# Reshaping a nanobody against a family 51 glycosyl transferase

Our target is a bacterial glycosyl transferase of family 51: MAAQPFLKCVIYALALPHIIISRVAELLKLESLEAERHRCLEIIDNHQFSIPIVFLDALITAEDHRNPLHPGIDPIGMIRAVIVFLHKGQIQGASTIEQQFVRVATGKVERTLLRKFREQLLALSLSRRRSKAAIASAYLSVAFFGSKCIGINGINRTFGSDLAKVKPEQALAFVSQLKYPRPLAPSPAWQAKISRRVRALTYPKLRAANKRLKATPNRFSNSIADLSVGATRFGRP

Our starting binder is a nanobody: EVQLVESGGGLVQTGDSLRLSCAASGSTSDIRTMAWFRQAPGKQRELVARVDDDGSTTYADFAKVRFTISRDTAKQTVYLQMSSLRPEDTAVYYCAVDEDTSNYWGQGTQVTVSS

In silico complex, binder last:
Amino acid sequence: MAAQPFLKCVIYALALPHIIISRVAELLKLESLEAERHRCLEIIDNHQFSIPIVFLDALITAEDHRNPLHPGIDPIGMIRAVIVFLHKGQIQGASTIEQQFVRVATGKVERTLLRKFREQLLALSLSRRRSKAAIASAYLSVAFFGSKCIGINGINRTFGSDLAKVKPEQALAFVSQLKYPRPLAPSPAWQAKISRRVRALTYPKLRAANKRLKATPNRFSNSIADLSVGATRFGRP
Amino acid sequence: EVQLVESGGGLVQTGDSLRLSCAASGSTSDIRTMAWFRQAPGKQRELVARVDDDGSTTYADFAKVRFTISRDTAKQTVYLQMSSLRPEDTAVYYCAVDEDTSNYWGQGTQVTVSS
């Protein structure tokens, strides 16, 4: 896909009011915001190079596909979430990788509008100071993927120390655990959720075609089992 | 895409100095951070030093006194000056680059310090 400089400009223009508010908040040197930013930056700097690109690409695909284009918040995603809510009454998430990182790094999970707004201001502040890759690497290094599966330790436990051989589909299955956390005793139902998500993220047009044809449900789930060879030897139901 | 070439490694004696170089080529205009890591046999890869695009540096504790990282922005080359080398500094030294949305690694250069 070619670079999208026009789309990036549109996204930054839509985000401009939030960007200005974030810069003003920094000039005011609000103590709690400064302390949280410092803590976030320490985690980013400690983990900047910890995670291979195959996982960063999988994360962007699964959680924040406009990540290279936005300044830490995604106004297109926010607008879409509002439109979907108004037309269908469904609530959709619009959180970026940066916002998800802030949530984990600060331990602040309350869902008040003020907390969400602070999250956005911090995400913008971190994005001005650190690269997309650094923040994504930090997020994966500390994120919760499920039981006994936290951060870089969870990645290493799943794949061993040689992460260079991890294939894109394996990374995508792993990061899908952000949405469907790994249970203590993995079940076929859980594995089916992971397989369905990987398939949807890999083959969106094939998924639409299969839905119309009432396609066989089991083709892609066997591929996931093959990709997790080490894990399936000991955990196969 | 960025390609990295390390050079300057080799066999030296305890107490010697050595300067490593890593030249970045390709799409280098967005390079944010250049860094050196090392991996000794049987150990995990560890940060040695990092230099950001604003010139600020960060060093591992073992490197703070004896090693100096520097960056030539015009050549997009990062250097690691290692002084007072010890046998425990024996490792493969890797160059790493953060090019905003991606990170890249070199193939490594061996440094061996004999007594």

Let's look at the site, numbering each chain sequentially rather than by an antibody scheme. A target loop presents Gln48 and Phe49. The binder's Thr33, Arg50 and Asp98 hydrogen-bond to the glutamine, while its Thr33, Ala35, Phe37, Ala96, Asp98, Asn103 and Trp105 surround the phenylalanine. Nearby, CDR3 runs along target Ser131, Lys132 and Ala133.

Every structure and binding effect I describe is a computed prediction, not a measurement. Each round changes the best design so far, which I call the parent.

## CDR3 and the target's loops

We begin with D98W and T101L. The binder's Asp98 hydrogen-bonds to target Gln48 and Ser131, and its Thr101 rests against target Pro68 and Lys132. The predicted verdict on this variant: severely detrimental. No reliable binding position emerges. Tryptophan may be too bulky for this polar spot, though we cannot separate its effect from the leucine's.

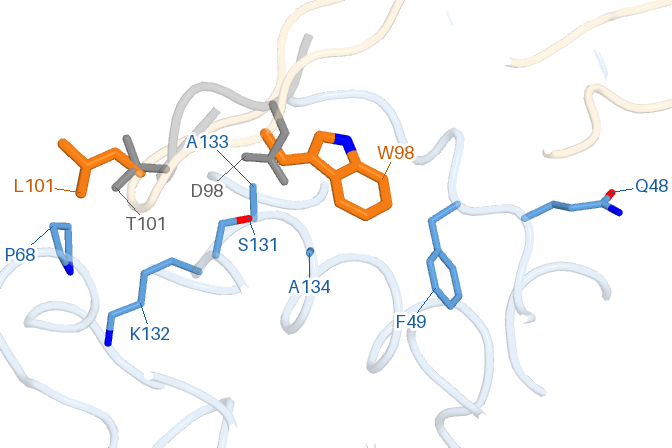
D98W and T101L near target Gln48, Phe49, Pro68 and Lys132, with old side chains gray, new ones orange and target residues blue. These views use one predicted model apiece and draw its polar contacts as dashes; the text counts only contacts that most of the models share.

Round two tries D98S alone, replacing the same partner of target Gln48 and Ser131. Swapped into the parent, it is predicted to impair binding severely. Again the nanobody cannot be placed with confidence. Serine is small, so I suspect that what is missing is aspartate's reach or charge.

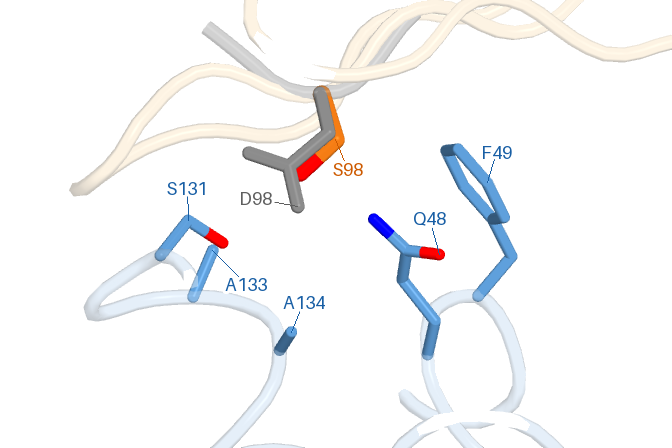
D98S laid onto the parent's pose, beside target Gln48, Phe49 and Ser131.

Next come D100G and N103H. The binder's Asp100 bonds backbone to backbone with target Lys132 and Ala133, and its Asn103 leans on target Phe49. With this pair, the binder is expected to bind better, and we have a new parent.

Glycine keeps the backbone bonds, which need no side chain. Histidine stays against target Phe49 and adds a hydrogen bond to the backbone of target Ile51, while binder Thr101 loses contact with target Lys132. The added bond could explain the gain, but neither change is tested alone.

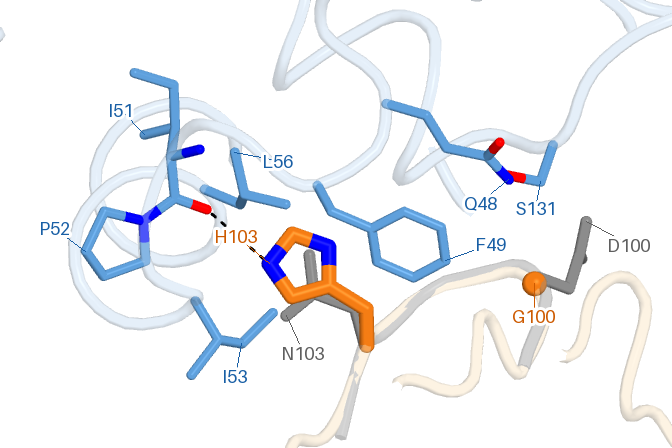
N103H and D100G, with target Phe49, Ile51, Ile53 and Ser131.

## The stretch from target Arg128 to Ala133

Round four combines D52T, V97M and G100D. In the binder, Asp52 has no lasting target contact, Val97 grazes target Phe49, and Gly100 makes those backbone bonds. The computed verdict is beneficial, so all three changes carry forward.

The new residues make much the same contacts as the old. Elsewhere, binder Arg32 now hydrogen-bonds to the backbone of target Arg128 and Arg129 and lies against target Arg130, while binder Ser102 eases off target Ile53. The benefit may be indirect, with the loops settling so that arginine can donate to backbone carbonyls.

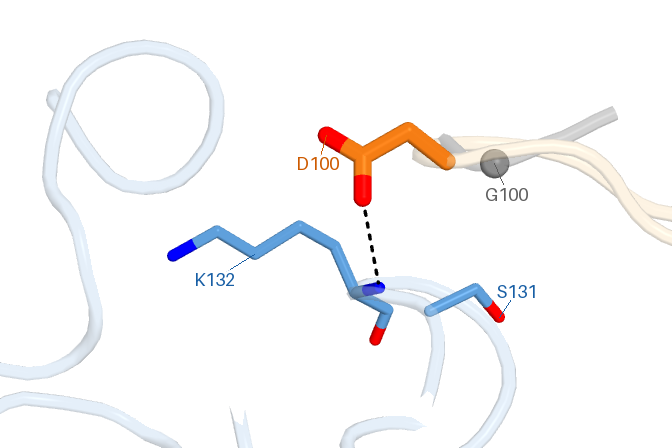
G100D beside target Ser131 and Lys132.

Now take M97V and D100G, keeping the binder's Thr52. Its Met97 brushes target Phe49, and its Asp100 holds the backbone of target Lys132 and Ala133. Put into the parent, these changes impair predicted binding. The local contacts survive, but Arg32 loses those it has just gained. Thr52 is apparently not enough to support them, which points to Met97, Asp100 or both.

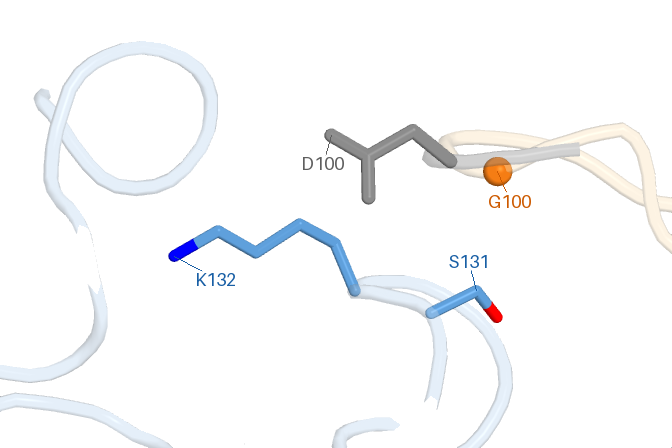
D100G beside target Ser131 and Lys132.

## CDR1 and the tip of CDR3

Round six brings T33F, A35G and T101I. Binder Thr33 hydrogen-bonds to target Gln48 and, like Ala35, touches target Phe49; binder Thr101 meets target Pro68. The modelled binder ends up binding far worse, with no dependable pose. Phenylalanine cannot supply threonine's hydrogen bond and glycine removes a packing methyl group, but any of the three could be responsible.

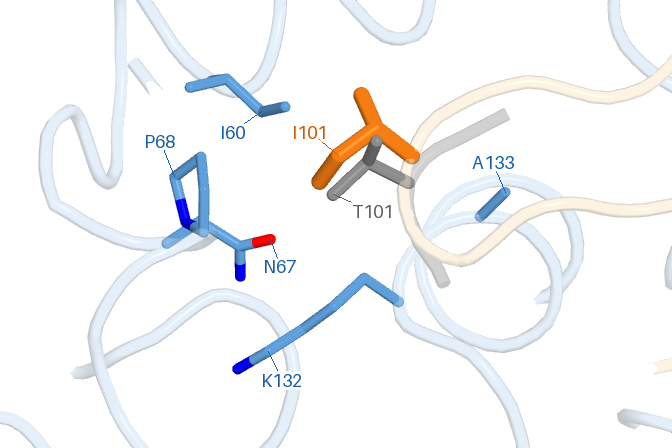
T101I among target Ile60, Asn67, Pro68 and Lys132.

S102T replaces a binder serine that only skims target Ile53 and Ala133. The predicted verdict: inconsequential, and we keep the parent. Threonine skims the same residues, so its extra methyl group seems to find nothing useful.

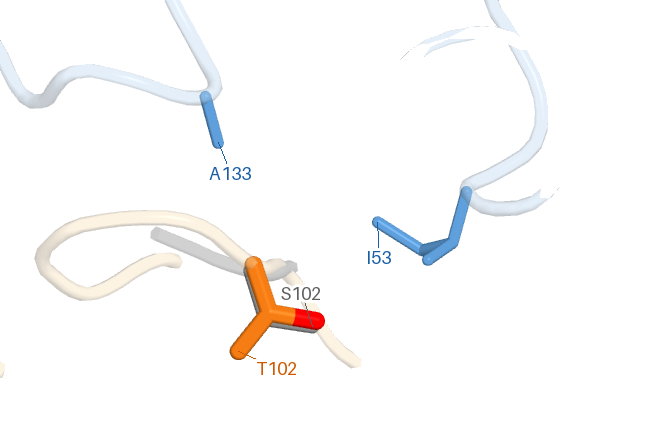
S102T near target Ile53 and Ala133.

Round eight pairs R32S with D100E. Binder Arg32 holds the backbone of target Arg128 and Arg129, and binder Asp100 that of target Lys132 and Ala133. Introduced into the parent, the pair sharply weakens computed binding. Glutamate keeps the backbone bonds and adds contact with target Lys132, whereas serine merely brushes target Ser131. Losing arginine's long reach is the likelier cause, though it is not isolated.

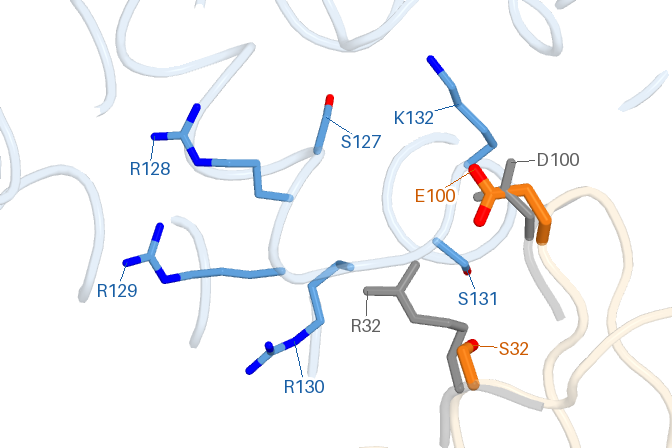
D100E and R32S along the target stretch from Ser127 to Lys132.

Then we have A35T, E99K and D100T. Binder Ala35 sits against target Phe49, and binder Glu99 lightly touches target Ser131 and Ala133, next to the backbone bonds of Asp100. With this trio, the binder is expected to bind far worse. There is no trustworthy complex to inspect. Threonine at 35 might crowd the target's ring, but that is a guess.

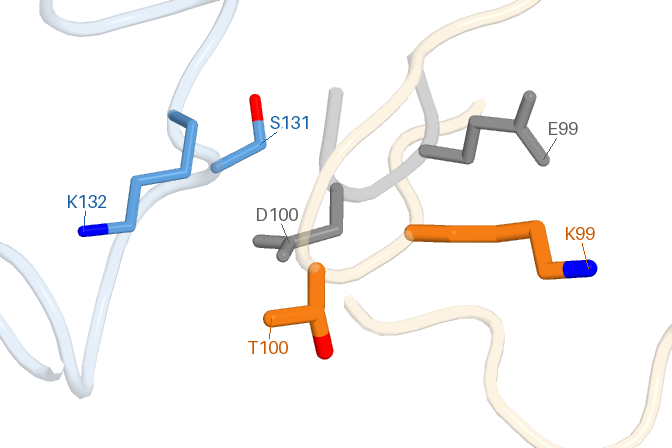
D100T and E99K near target Ser131 and Lys132.

Round ten makes one change, E99V, at that binder glutamate bordering target Ser131 and Ala133. The computation finds it inconsequential, and the parent stays. Valine has no persistent target contact, although binder Thr101 picks up target Ile60. The negative charge at 99 looks dispensable.

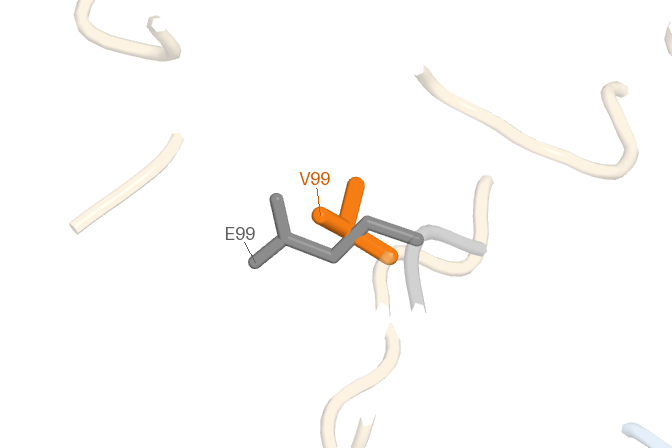
E99V, with no target residue close enough to be drawn.

## Around target Gln48

D98T returns us to the binder aspartate that links target Gln48 and Ser131 and touches target Phe49. Swapped into the parent, the change greatly impairs predicted binding. Threonine still meets the ring, but those hydrogen bonds disappear, as does the one from binder Arg50 to target Gln48. Together with serine's result, this suggests that a short hydroxyl side chain cannot stand in for the carboxylate.

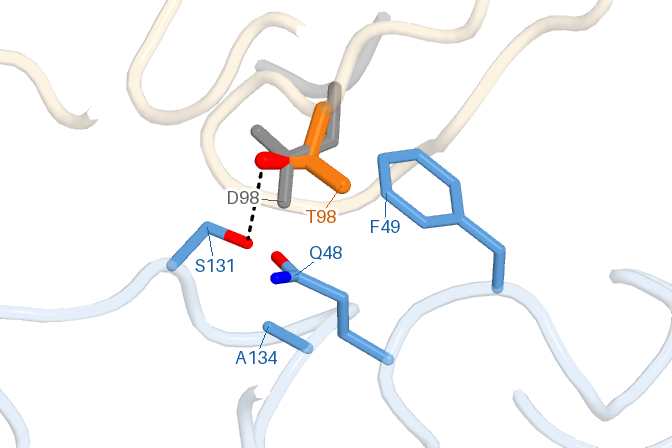
D98T with target Gln48, Phe49, Ser131 and Ala134.

Round twelve tries D98K with H103Y. Besides Asp98's bonds, this involves binder His103, which touches target Phe49 and Ile53 and bonds to the backbone of target Ile51. The binder ends up far weaker in the prediction, and its placement is uncertain. Lysine reverses the charge at a sensitive position, which may suffice; tyrosine's own effect stays unknown.

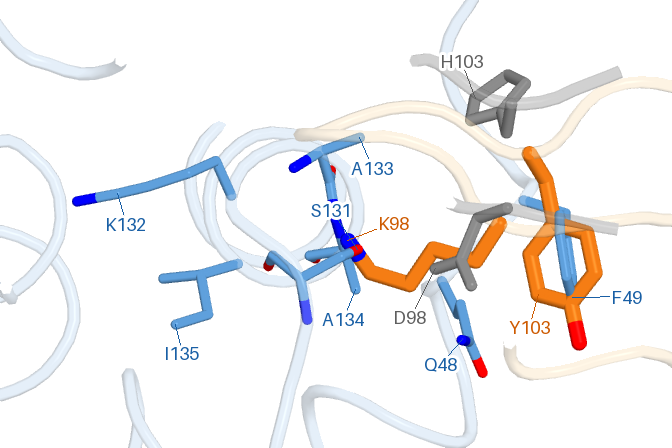
H103Y and D98K laid onto the parent's pose, near target Gln48, Phe49 and Ser131.

Next are R50T and S102I. Binder Arg50 forms a salt bridge with target Asp45 and bonds to target Gln48, though it lies near the like charge of target Arg130. Binder Ser102 grazes target Ile53 and Ala133. The modelled verdict: strongly detrimental.

The nanobody shifts, with Thr50 scarcely reaching target Asp45 and Gln48, and Ile102 brushing target Arg233. Binder Asp98 loses its bond to target Gln48, His103 its bond to target Ile51, and Thr101 its contact with target Pro68. New contacts, including a salt bridge from binder Asp54 to target Arg130, do not compensate. Arg50 plausibly helps set the whole orientation.

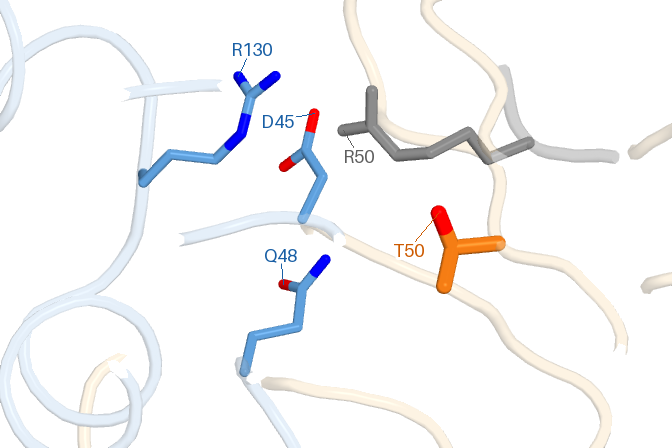
R50T with target Asp45, Gln48 and Arg130.

Round fourteen applies R50H and D100H, replacing the binder's partner for target Asp45 and its backbone link to target Lys132 and Ala133. In the parent, these changes are predicted to impair binding. His50 still touches target Asp45 and bonds to target Gln48, but the salt bridge goes, as does binder Asp98's bond to that glutamine. His100 keeps the backbone link and adds a bond to the backbone of target Pro68. The polar losses probably outweigh the additions.

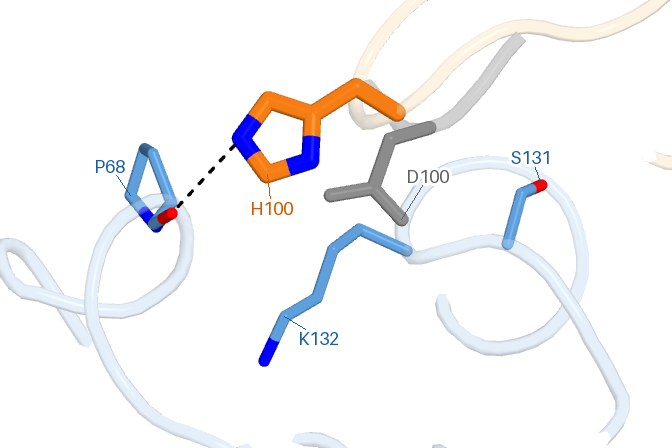
D100H beside target Pro68, Ser131 and Lys132.

## The binder's neighbors of target Ser131

E99R revisits the binder glutamate that skirts target Ser131 and Ala133. As for this change, the binder is expected to bind better, and the variant becomes the parent. Arginine only grazes target Ser131. Binder Thr101 gains contact with target Ile60, but it does so with E99V too, without benefit. The contacts do not explain this gain.

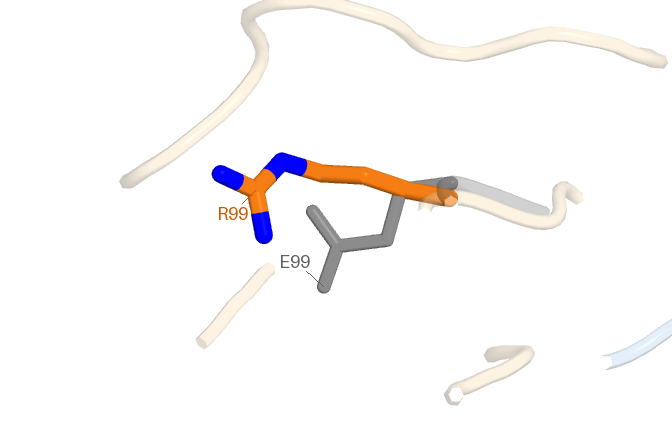
E99R, with no target residue near enough to appear.

Round sixteen combines T33V and D98T. Both original binder residues hydrogen-bond to target Gln48 and touch target Phe49. The predicted verdict is severely detrimental, and no convincing pose emerges. Valine lacks threonine's hydroxyl, but D98T is already very costly alone, so we learn little about position 33.

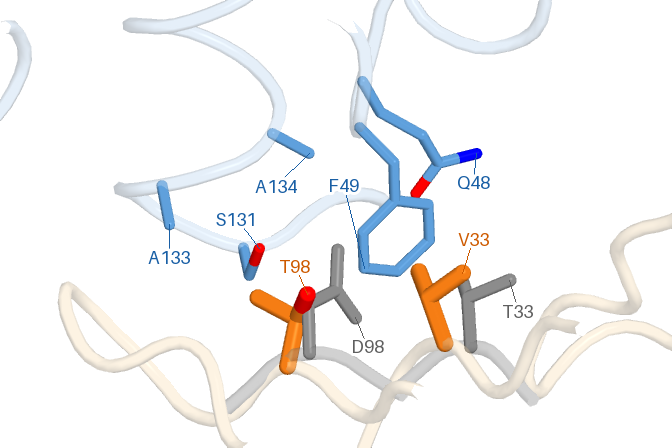
D98T and T33V with target Gln48, Phe49 and Ser131.

## What this target wants

The best design comes from round fifteen. It carries D52T, V97M, E99R and N103H, has a confidently modelled interface, and is predicted to bind far better than the start.

Here is its sequence: EVQLVESGGGLVQTGDSLRLSCAASGSTSDIRTMAWFRQAPGKQRELVARVTDDGSTTYADFAKVRFTISRDTAKQTVYLQMSSLRPEDTAVYYCAMDRDTSHYWGQGTQVTVSS

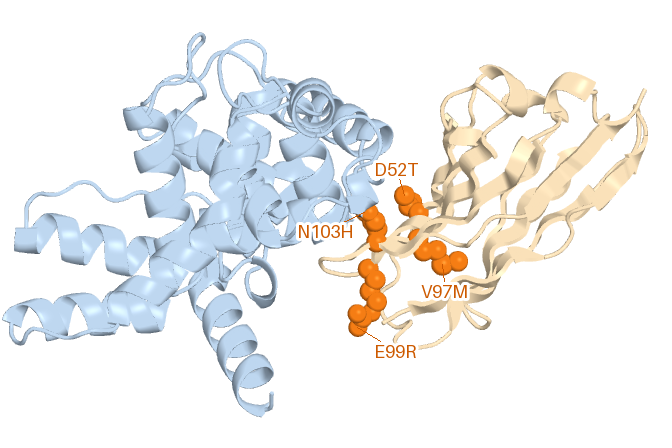
The final complex, with the target pale blue, the binder pale orange and side chains that differ from the start as orange spheres.

So what should you take home? The predictions favor a polar network around target Gln48, made by binder Thr33, Arg50 and Asp98. The evidence is clearest for aspartate at 98, where serine or threonine alone is very costly. Around target Phe49, the favored binder keeps small alanines at 35 and 96, aromatics at 37 and 105, and a histidine at 103 that also bonds to the target backbone.

They also favor long, positive side chains at binder positions 32 and 50, reaching the backbone of target Arg128 and Arg129 and the carboxylate of target Asp45, respectively, though this evidence comes from paired changes. Binder position 100 bonds through its backbone, and aspartate there with methionine at 97 fares better than glycine with valine. Binder Thr101 rests on target Ile60, Pro68 and Lys132, and arginine is preferred at 99 for reasons we cannot see.

On these predictions, avoid replacing Asp98 or shortening Arg32 and Arg50, and be wary of adding bulk around target Phe49. The lightly engaged binder positions, 99 and 102, look like safer places to explore.